The target is an MPT63-like domain-containing protein from Mycobacterium. Its binding site consists mostly of loops, with a short helical stretch and a few strand residues.

Target sequence: MKFGKTAVKSAIGAAGITAAVFTAAPAIANPAIQGFGTSAPIVNGPLVTAYTVSDLQPSNAMIPGYQPQGQLWQADVTAVANSGTVTPLVSAFNARTATGQTYHVVNTLPTPNGLSPAPITQGGQTTGTIYFDVNGAPPNGVVYNDGVQDVLIWTNNA

Starting 75-residue minibinder: MDIYFDESLYYDLKRHFSKYAKDYKEGKKLLKKFKKAIDKEDAKKIRSALKDLIEFMEKEGFDPSILVKIYKSLQ

A model of the two together, with the target as the first chain:
């Protein structure tokens, strides 16, 4: 059991912390893998949100008040409320390299064209841009993490 | 099991609450409790703060699913 103090301070561009999770939780379910532009669901009891991630690429955006440590990257996210009223969290997304390095979403400041924080009522949808501070190898995927494990991965190699 | 408390989650919730909570004063209070518990690395206080946030989010019509997953993982 390693409930640690470290998570809050590494939100800006931190890689996944050592993959220590895989050491402590060998029974982590395999995430669903699909290509960019494919809709995939997150199911939480009666709530179903369908996510589509696309256009992972370097970004020329300027985020007021934020100085990238590396190259800023962006991707587009569409969230559809397939069942129930859902509240997408940008913090669920991170970028990933072919070797498993992780870049957490830039979310401590307002970002250009960002995903709306409004709840989405059933049948509704929202689209916005999410950003990553890439200070290492280029990412080739975007991951949705449900708070404890990776659930969805969008990649070019689907 | 390592639970990674991303500062990004705190800011997500603050952004949702500040714009769409009917009782943002209560939401802000609960978020401060959560951050304080994380800063102190107090597992019991973190679970308590998550429970309060989950109840608040359910009352306000927000989807608490990520917090519920984290809350259950701390038991």
């Amino acid at each position: 059991m390693k409930f640690g103090k470290t998570a809050v301070k590494s939100a800006i561009g931190a890689a996944g912390i050592t993959a220590a999770v895989f050491t402590a939780a060998p029974a982590i379910a395999n995430p669903a893998i699909q290509g960019f532009g494919t809709s995939a669901p997150i199911v939480n009891g009666p709530l179903v949100t369908a996510y589509t991630v696309s256009d992972l690429q370097p970004s020329n955006a300027m985020i007021p008040g934020y100085q990238p440590q590396g190259q800023l990257w962006q991707a587009d996210v569409t969230a559809v409320a397939n069942s129930g009223t859902v509240t997408p969290l940008v913090s669920a997304f991170n970028a990933r390299t072919a070797t498993g390095q992780t870049y957490h979403v830039v979310n401590t400041l307002p970002t250009p064209n960002g995903l709306s924080p409004a709840p989405i009522t059933q049948g509704g949808q929202t689209t916005g841009t999410i950003y990553f501070d890439v200070n290492g190898a280029p990412p080739n995927g975007v991951v949705y993490n449900d708070g404890v494990q990776d659930v969805l991965i969008w990649t070019n190699n689907a | 099991m390592d639970i990674y408390f991303d500062e990004s989650l705190y800011y997500d919730l603050k952004r949702h609450f500040s714009k769409y909570a009917k009782d943002y004063k209560e939401g802000k209070k609960l978020l401060k409790k959560f951050k304080k518990a994380i800063d102190k690395e107090d597992a019991k206080k973190i679970r308590s703060a998550l429970k309060d946030l989950i109840e608040f989010m359910e009352k306000e019509g927000f989807d608490p699913s990520i917090l519920v997953k984290i809350y259950k993982s701390l038991q």

All structures and outcomes here come from computation rather than experiment. In the starting model, binder helix 1 lies across target L89 to S91, N107, T108 and P117 to P119, while helix 4 meets target N44, L89, D146 and G147. Every edit is to the binder, and each trial builds on the running best and is compared with it.

## Trial 1: D6E, S8Q, F62W

In helix 1, D6 grazes target H104, and S8 rests against S91 and hydrogen-bonds to N107. Binder loop residue F62 has no lasting contact. Predicted binding is reduced. The pose shifts, and Q8 keeps its backbone bond to N107 but loses the side-chain one. That loss may outweigh new contacts made by binder F5, though no edit is isolated. The start remains the running best.

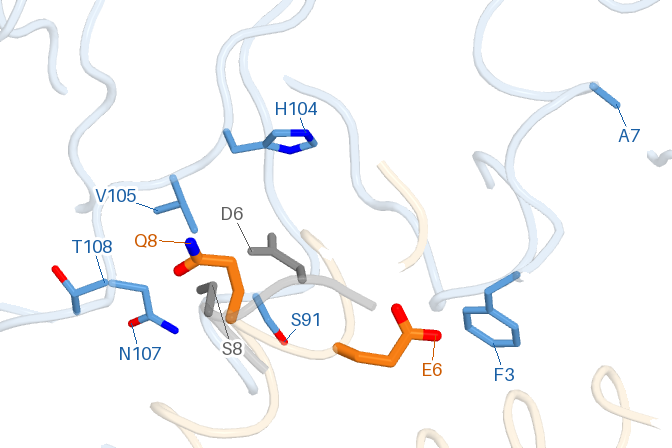
S8Q and D6E near target S91, H104 and N107, with old side chains gray, new ones orange and target residues blue. The close-ups each come from a single predicted structure, whose polar contacts are dashed; some don't hold up in repeat predictions, and the text doesn't count them.

## Trial 2: D2N, E58D, K72E

D2 lies in a loop, E58 in helix 3 and K72 in helix 4, all without a regular partner on the target. Predicted binding is improved. The pose shifts, but the new residues also stay clear of the target, so their contacts do not explain the gain. All three edits are carried forward.

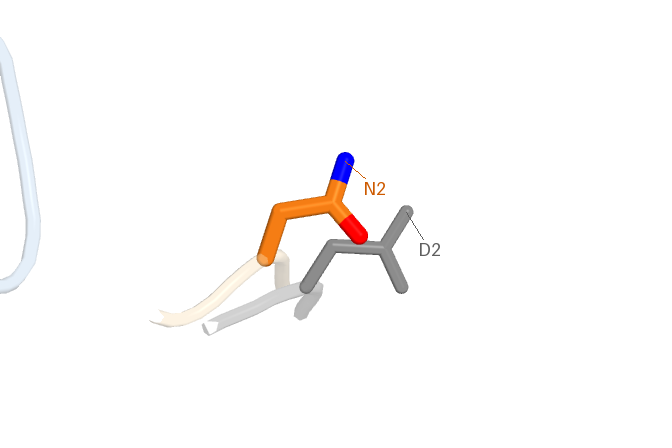
D2N, with the old binder laid onto the new pose and no target residue near enough to draw.

## Trial 3: Y4D

The ring of Y4, early in helix 1, leans against target H104. Predicted affinity is far lower with aspartate, and the binder cannot be placed reliably. A short, charged side chain probably cannot replace the broad packing surface of the ring.

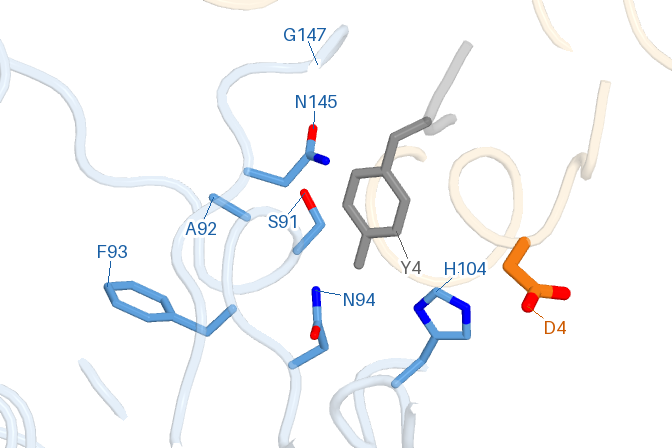
Y4D laid onto the earlier pose, near target S91, A92 and H104.

## Trial 4: Y4D, R15K, L67P

Y4 touches target H104, and R15, also in helix 1, hydrogen-bonds to N107 and lies against P117. L67 in helix 4 has no stable target contact. The combination is computed to be highly unfavorable. The binder sits differently, with none of the new residues engaged. Y4D is damaging even alone, and proline may also distort helix 4.

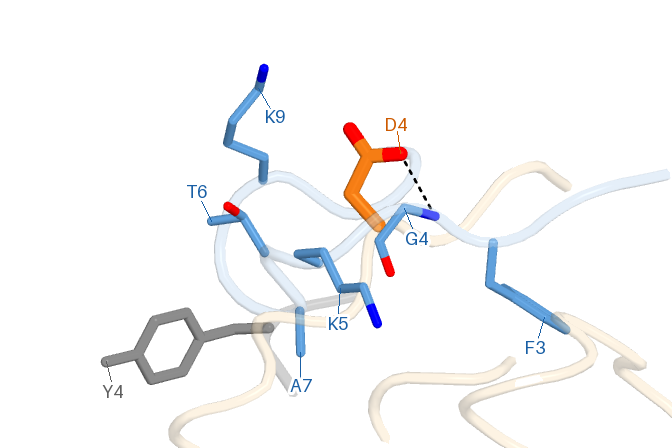
Y4D near target F3 to A7, with the old binder laid onto the new pose.

## Trial 5: R15K

This edit isolates R15, which bonds to both the backbone and side chain of target N107 and touches P117. It is predicted to diminish binding sharply. K15 holds no contact, and the binder adopts another pose. Since the charge is preserved, the position likely depends on arginine's flat guanidinium group, which can donate hydrogen bonds to neighboring acceptors at once.

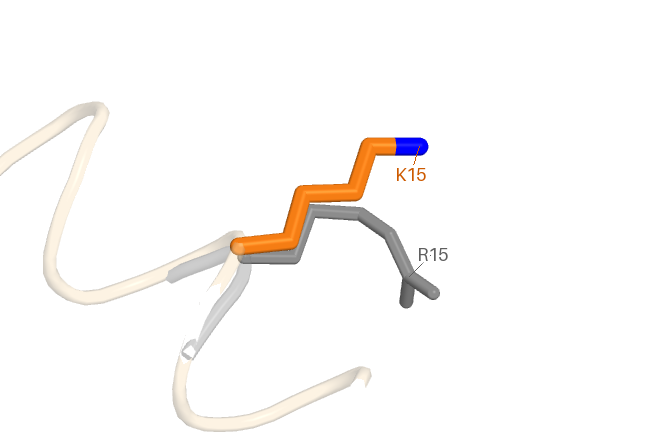
R15K, with the old binder laid onto the new pose and no target residue within drawing range.

## Trial 6: H16M

H16 in helix 1 sits against target T87, L89 and P117 and hydrogen-bonds to the backbone of P88 and P117. Predicted affinity is higher with methionine. In a shifted pose, M16 keeps the T87 and P117 contacts without those bonds. A long, flexible, nonpolar side chain may suit this proline-rich patch better than a polar ring. H16M joins the running best.

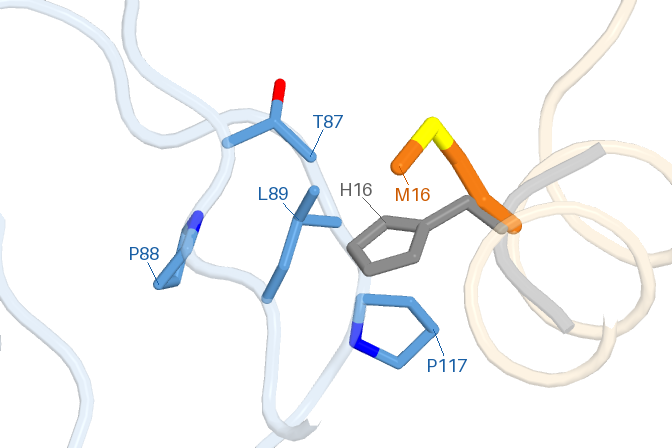
H16M beside target T87, P88, L89 and P117.

## Trial 7: D12A

D12, midway along helix 1, touches target L89 and V90 and hydrogen-bonds to the V90 and S91 backbone and the S91 and N107 side chains. Predicted binding is greatly reduced. The binder relocates, leaving A12 only brushing N44 and L89. The carboxylate probably anchors the pose by accepting bonds from backbone amides in the target's short helix, which alanine cannot do.

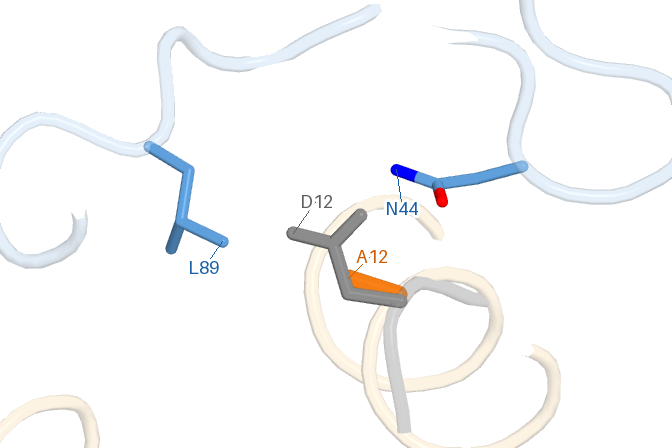
D12A near target N44 and L89, with the old binder laid onto the new pose.

## Trial 8: S8N, Y20L, I66K

S8 engages target S91 and N107, Y20 in helix 1 covers P117 to P119, and I66 in helix 4 meets L89 and D146. Together the edits are computed to be strongly unfavorable. No trustworthy pose emerges. Placing a charge against nonpolar L89 or taking a ring off the prolines could be responsible, but the effects cannot be separated.

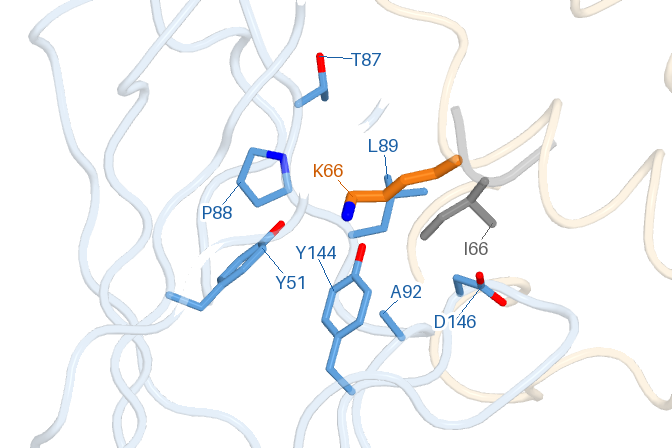
I66K laid onto the earlier pose, near target L89, Y144 and D146.

## Trial 9: Y4E, M16H, I70V

Y4 contacts target H104, M16 contacts T87 and P117, and I70 in helix 4 contacts G147. Predicted affinity is much lower. The binder moves to the target's N-terminal segment, where E4 makes a backbone bond with V8 and H16 skims I17, while V70 is unengaged. Histidine reverses an earlier gain, but losing the Y4 ring plausibly costs more.

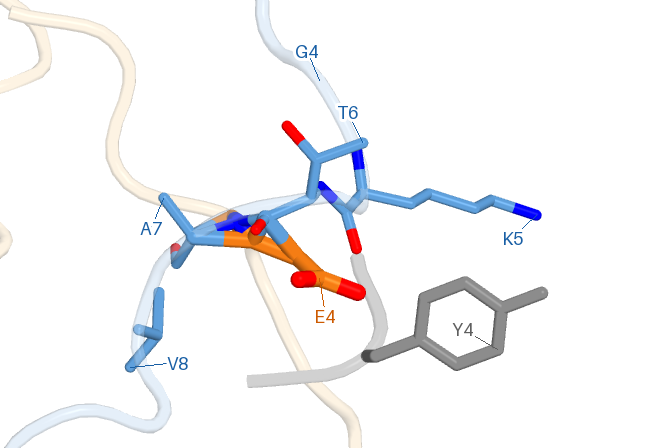
Y4E near target G4 to V8, with the old binder laid onto the new pose.

## Trial 10: M16N

Asparagine replaces the methionine lying against target T87 and P117. This is predicted to diminish binding severely. N16 scarcely reaches either residue, and as the pose shifts, binder F5 loses S91 and A92. Asparagine is probably too short for this patch. Polarity alone is a weaker explanation, since histidine maintains these contacts.

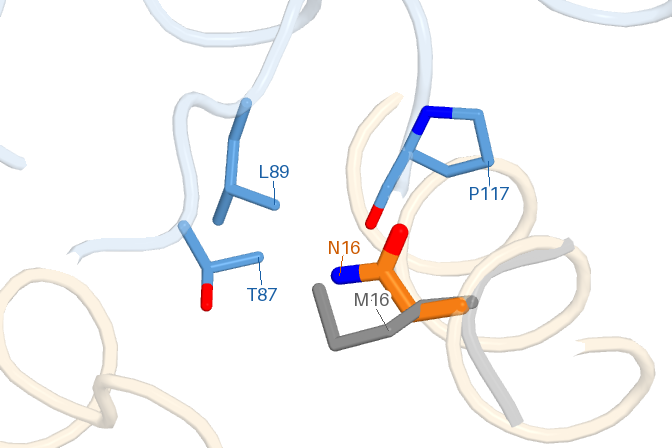
M16N beside target T87, L89 and P117.

## Trial 11: Y11P, S65T, K69A

Y11 in helix 1 rests on target T108, while S65 and K69 in helix 4 meet N44 and D146, respectively. Predicted binding is heavily reduced, and the binder's placement is uncertain. Proline may break the helix next to binder D12, and alanine removes a positive charge near target D146, though neither is tested alone.

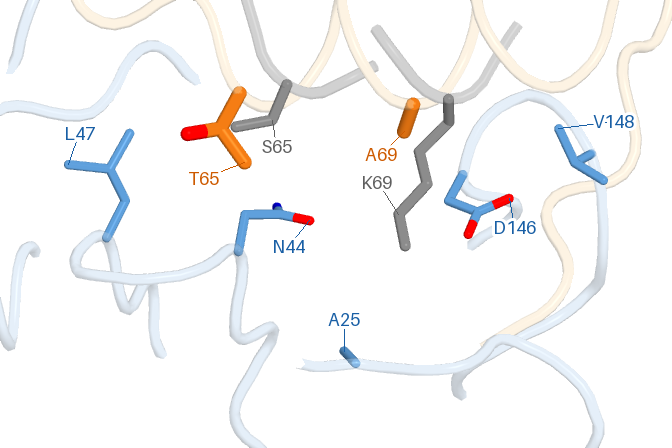
K69A and S65T laid onto the earlier pose, near target N44, L47 and D146.

## Trial 12: S8Q, D12E, S65N

S8 and D12 share the polar patch at target S91 and N107, and S65 touches N44. Lengthening all three is computed to be very unfavorable. There is no dependable pose to inspect. Glutamate may overshoot the bonding geometry of aspartate despite its matching charge, although the other edits could contribute.

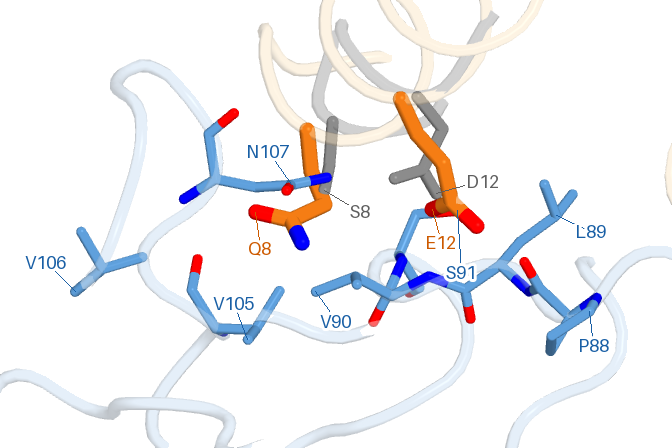
D12E and S8Q laid onto the earlier pose, near target V90, S91 and N107.

## Trial 13: Y4S, D12V, S73L

Y4 meets target H104, D12 bonds to V90, S91 and N107, and S73 in helix 4 touches V148. Predicted affinity is far lower. In a different pose, S4 is unengaged, V12 touches only L89, and L73 grazes S91 and N107. The likely cause is the loss of both the ring and the carboxylate.

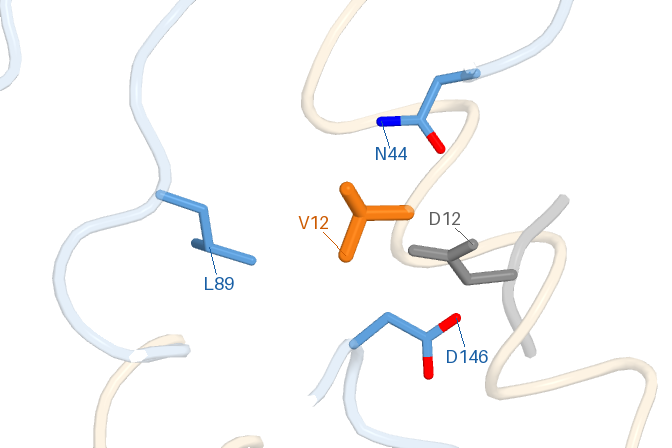
D12V near target N44, L89 and D146, with the old binder laid onto the new pose.

## Trial 14: Y4E

Only Y4, the partner of target H104, changes here. Glutamate is predicted to diminish binding greatly. The pose shifts and E4 finds no lasting contact. Both acids thus fare poorly as single edits, suggesting a need for the ring, though an added penalty for negative charge remains possible.

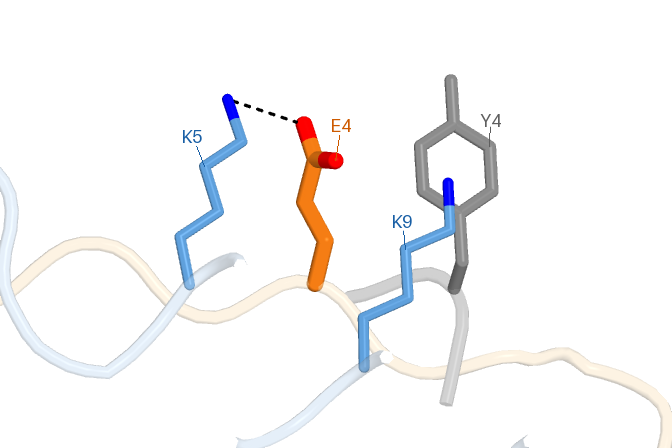
Y4E near target K5 and K9, with the old binder laid onto the new pose.

## Trial 15: M16T

Threonine takes the place of M16, which spans target T87 and P117. Predicted binding is sharply reduced. With the pose shifted, T16 only brushes target S10 and I12, and binder Y4 and F5 lose H104, S91 and A92. Like asparagine, threonine probably lacks reach, and its branching is also less suited to a helix.

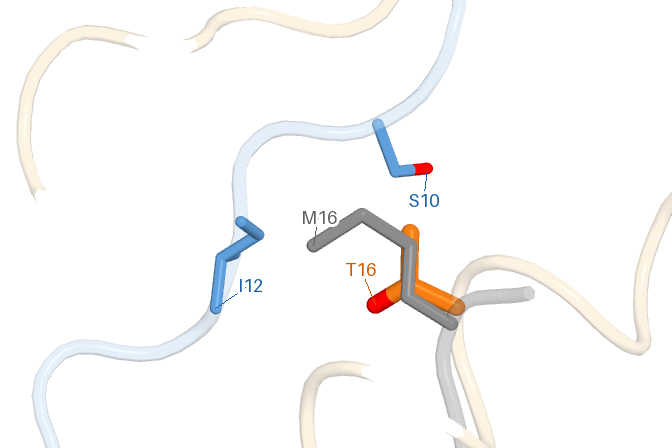
M16T near target S10 and I12, with the old binder laid onto the new pose.

## Trial 16: Y11L, D12W, M16F

Y11 contacts target T108, D12 bonds around S91, and M16 contacts T87 and P117. The set is computed to be strongly unfavorable. The binder docks differently, with L11 on N44 and F16 on G147, while W12 lies against L89, D146 and G147 and bonds to the N145 backbone. These contacts apparently cannot replace the aspartate network. The effect of phenylalanine alone is unknown.

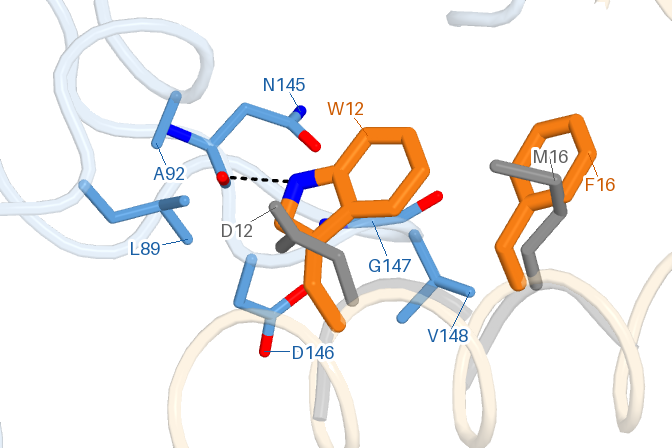
D12W and M16F near target L89 and N145 to V148, with the old binder laid onto the new pose.

## The final design

The overall best comes from trial 6 and carries D2N, H16M, E58D and K72E. Its predicted binding is greatly improved over the start, and its interface is modelled with confidence.

Final sequence: MNIYFDESLYYDLKRMFSKYAKDYKEGKKLLKKFKKAIDKEDAKKIRSALKDLIEFMDKEGFDPSILVKIYESLQ

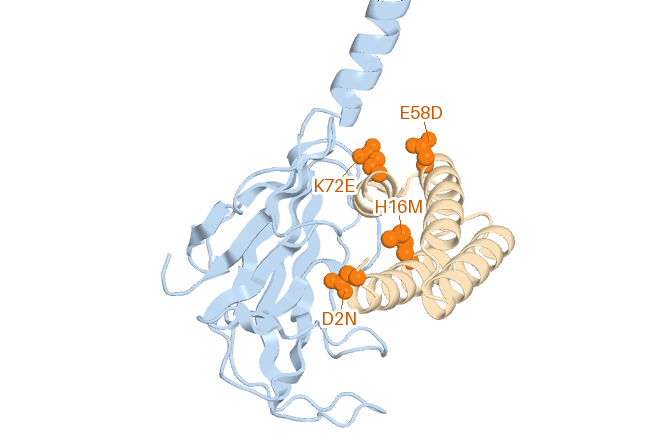
The final complex, with the target pale blue, the binder pale orange and the side chains changed from the start as orange spheres.

## What this target wants

The predictions favor a helix 1 with a precise polar center and packing on either side. Binder position 12 favors aspartate for target V90, S91 and N107, and position 15 favors arginine for N107. Tyrosine suits position 4 against H104, and a long nonpolar methionine suits position 16 against T87 and P117. Single edits support each of these preferences.

Other contacts rest on the model or on combined edits. In helix 1, F5 covers target S91, A92, N145 and G147, small S8 bonds to N107, and the rings of Y11 and Y20 meet T108 and P117 to P119. Binder loop residues F62 and D63 reach P119 and the area around T87. In helix 4, S65, I66, K69, I70 and S73 line target N44, L89 and D146 to V148.

The predictions argue against acids at position 4, removing the carboxylate at 12, lysine at 15 and short polar residues at 16. More tentatively, they disfavor larger side chains at 8 and prolines within the binding helices.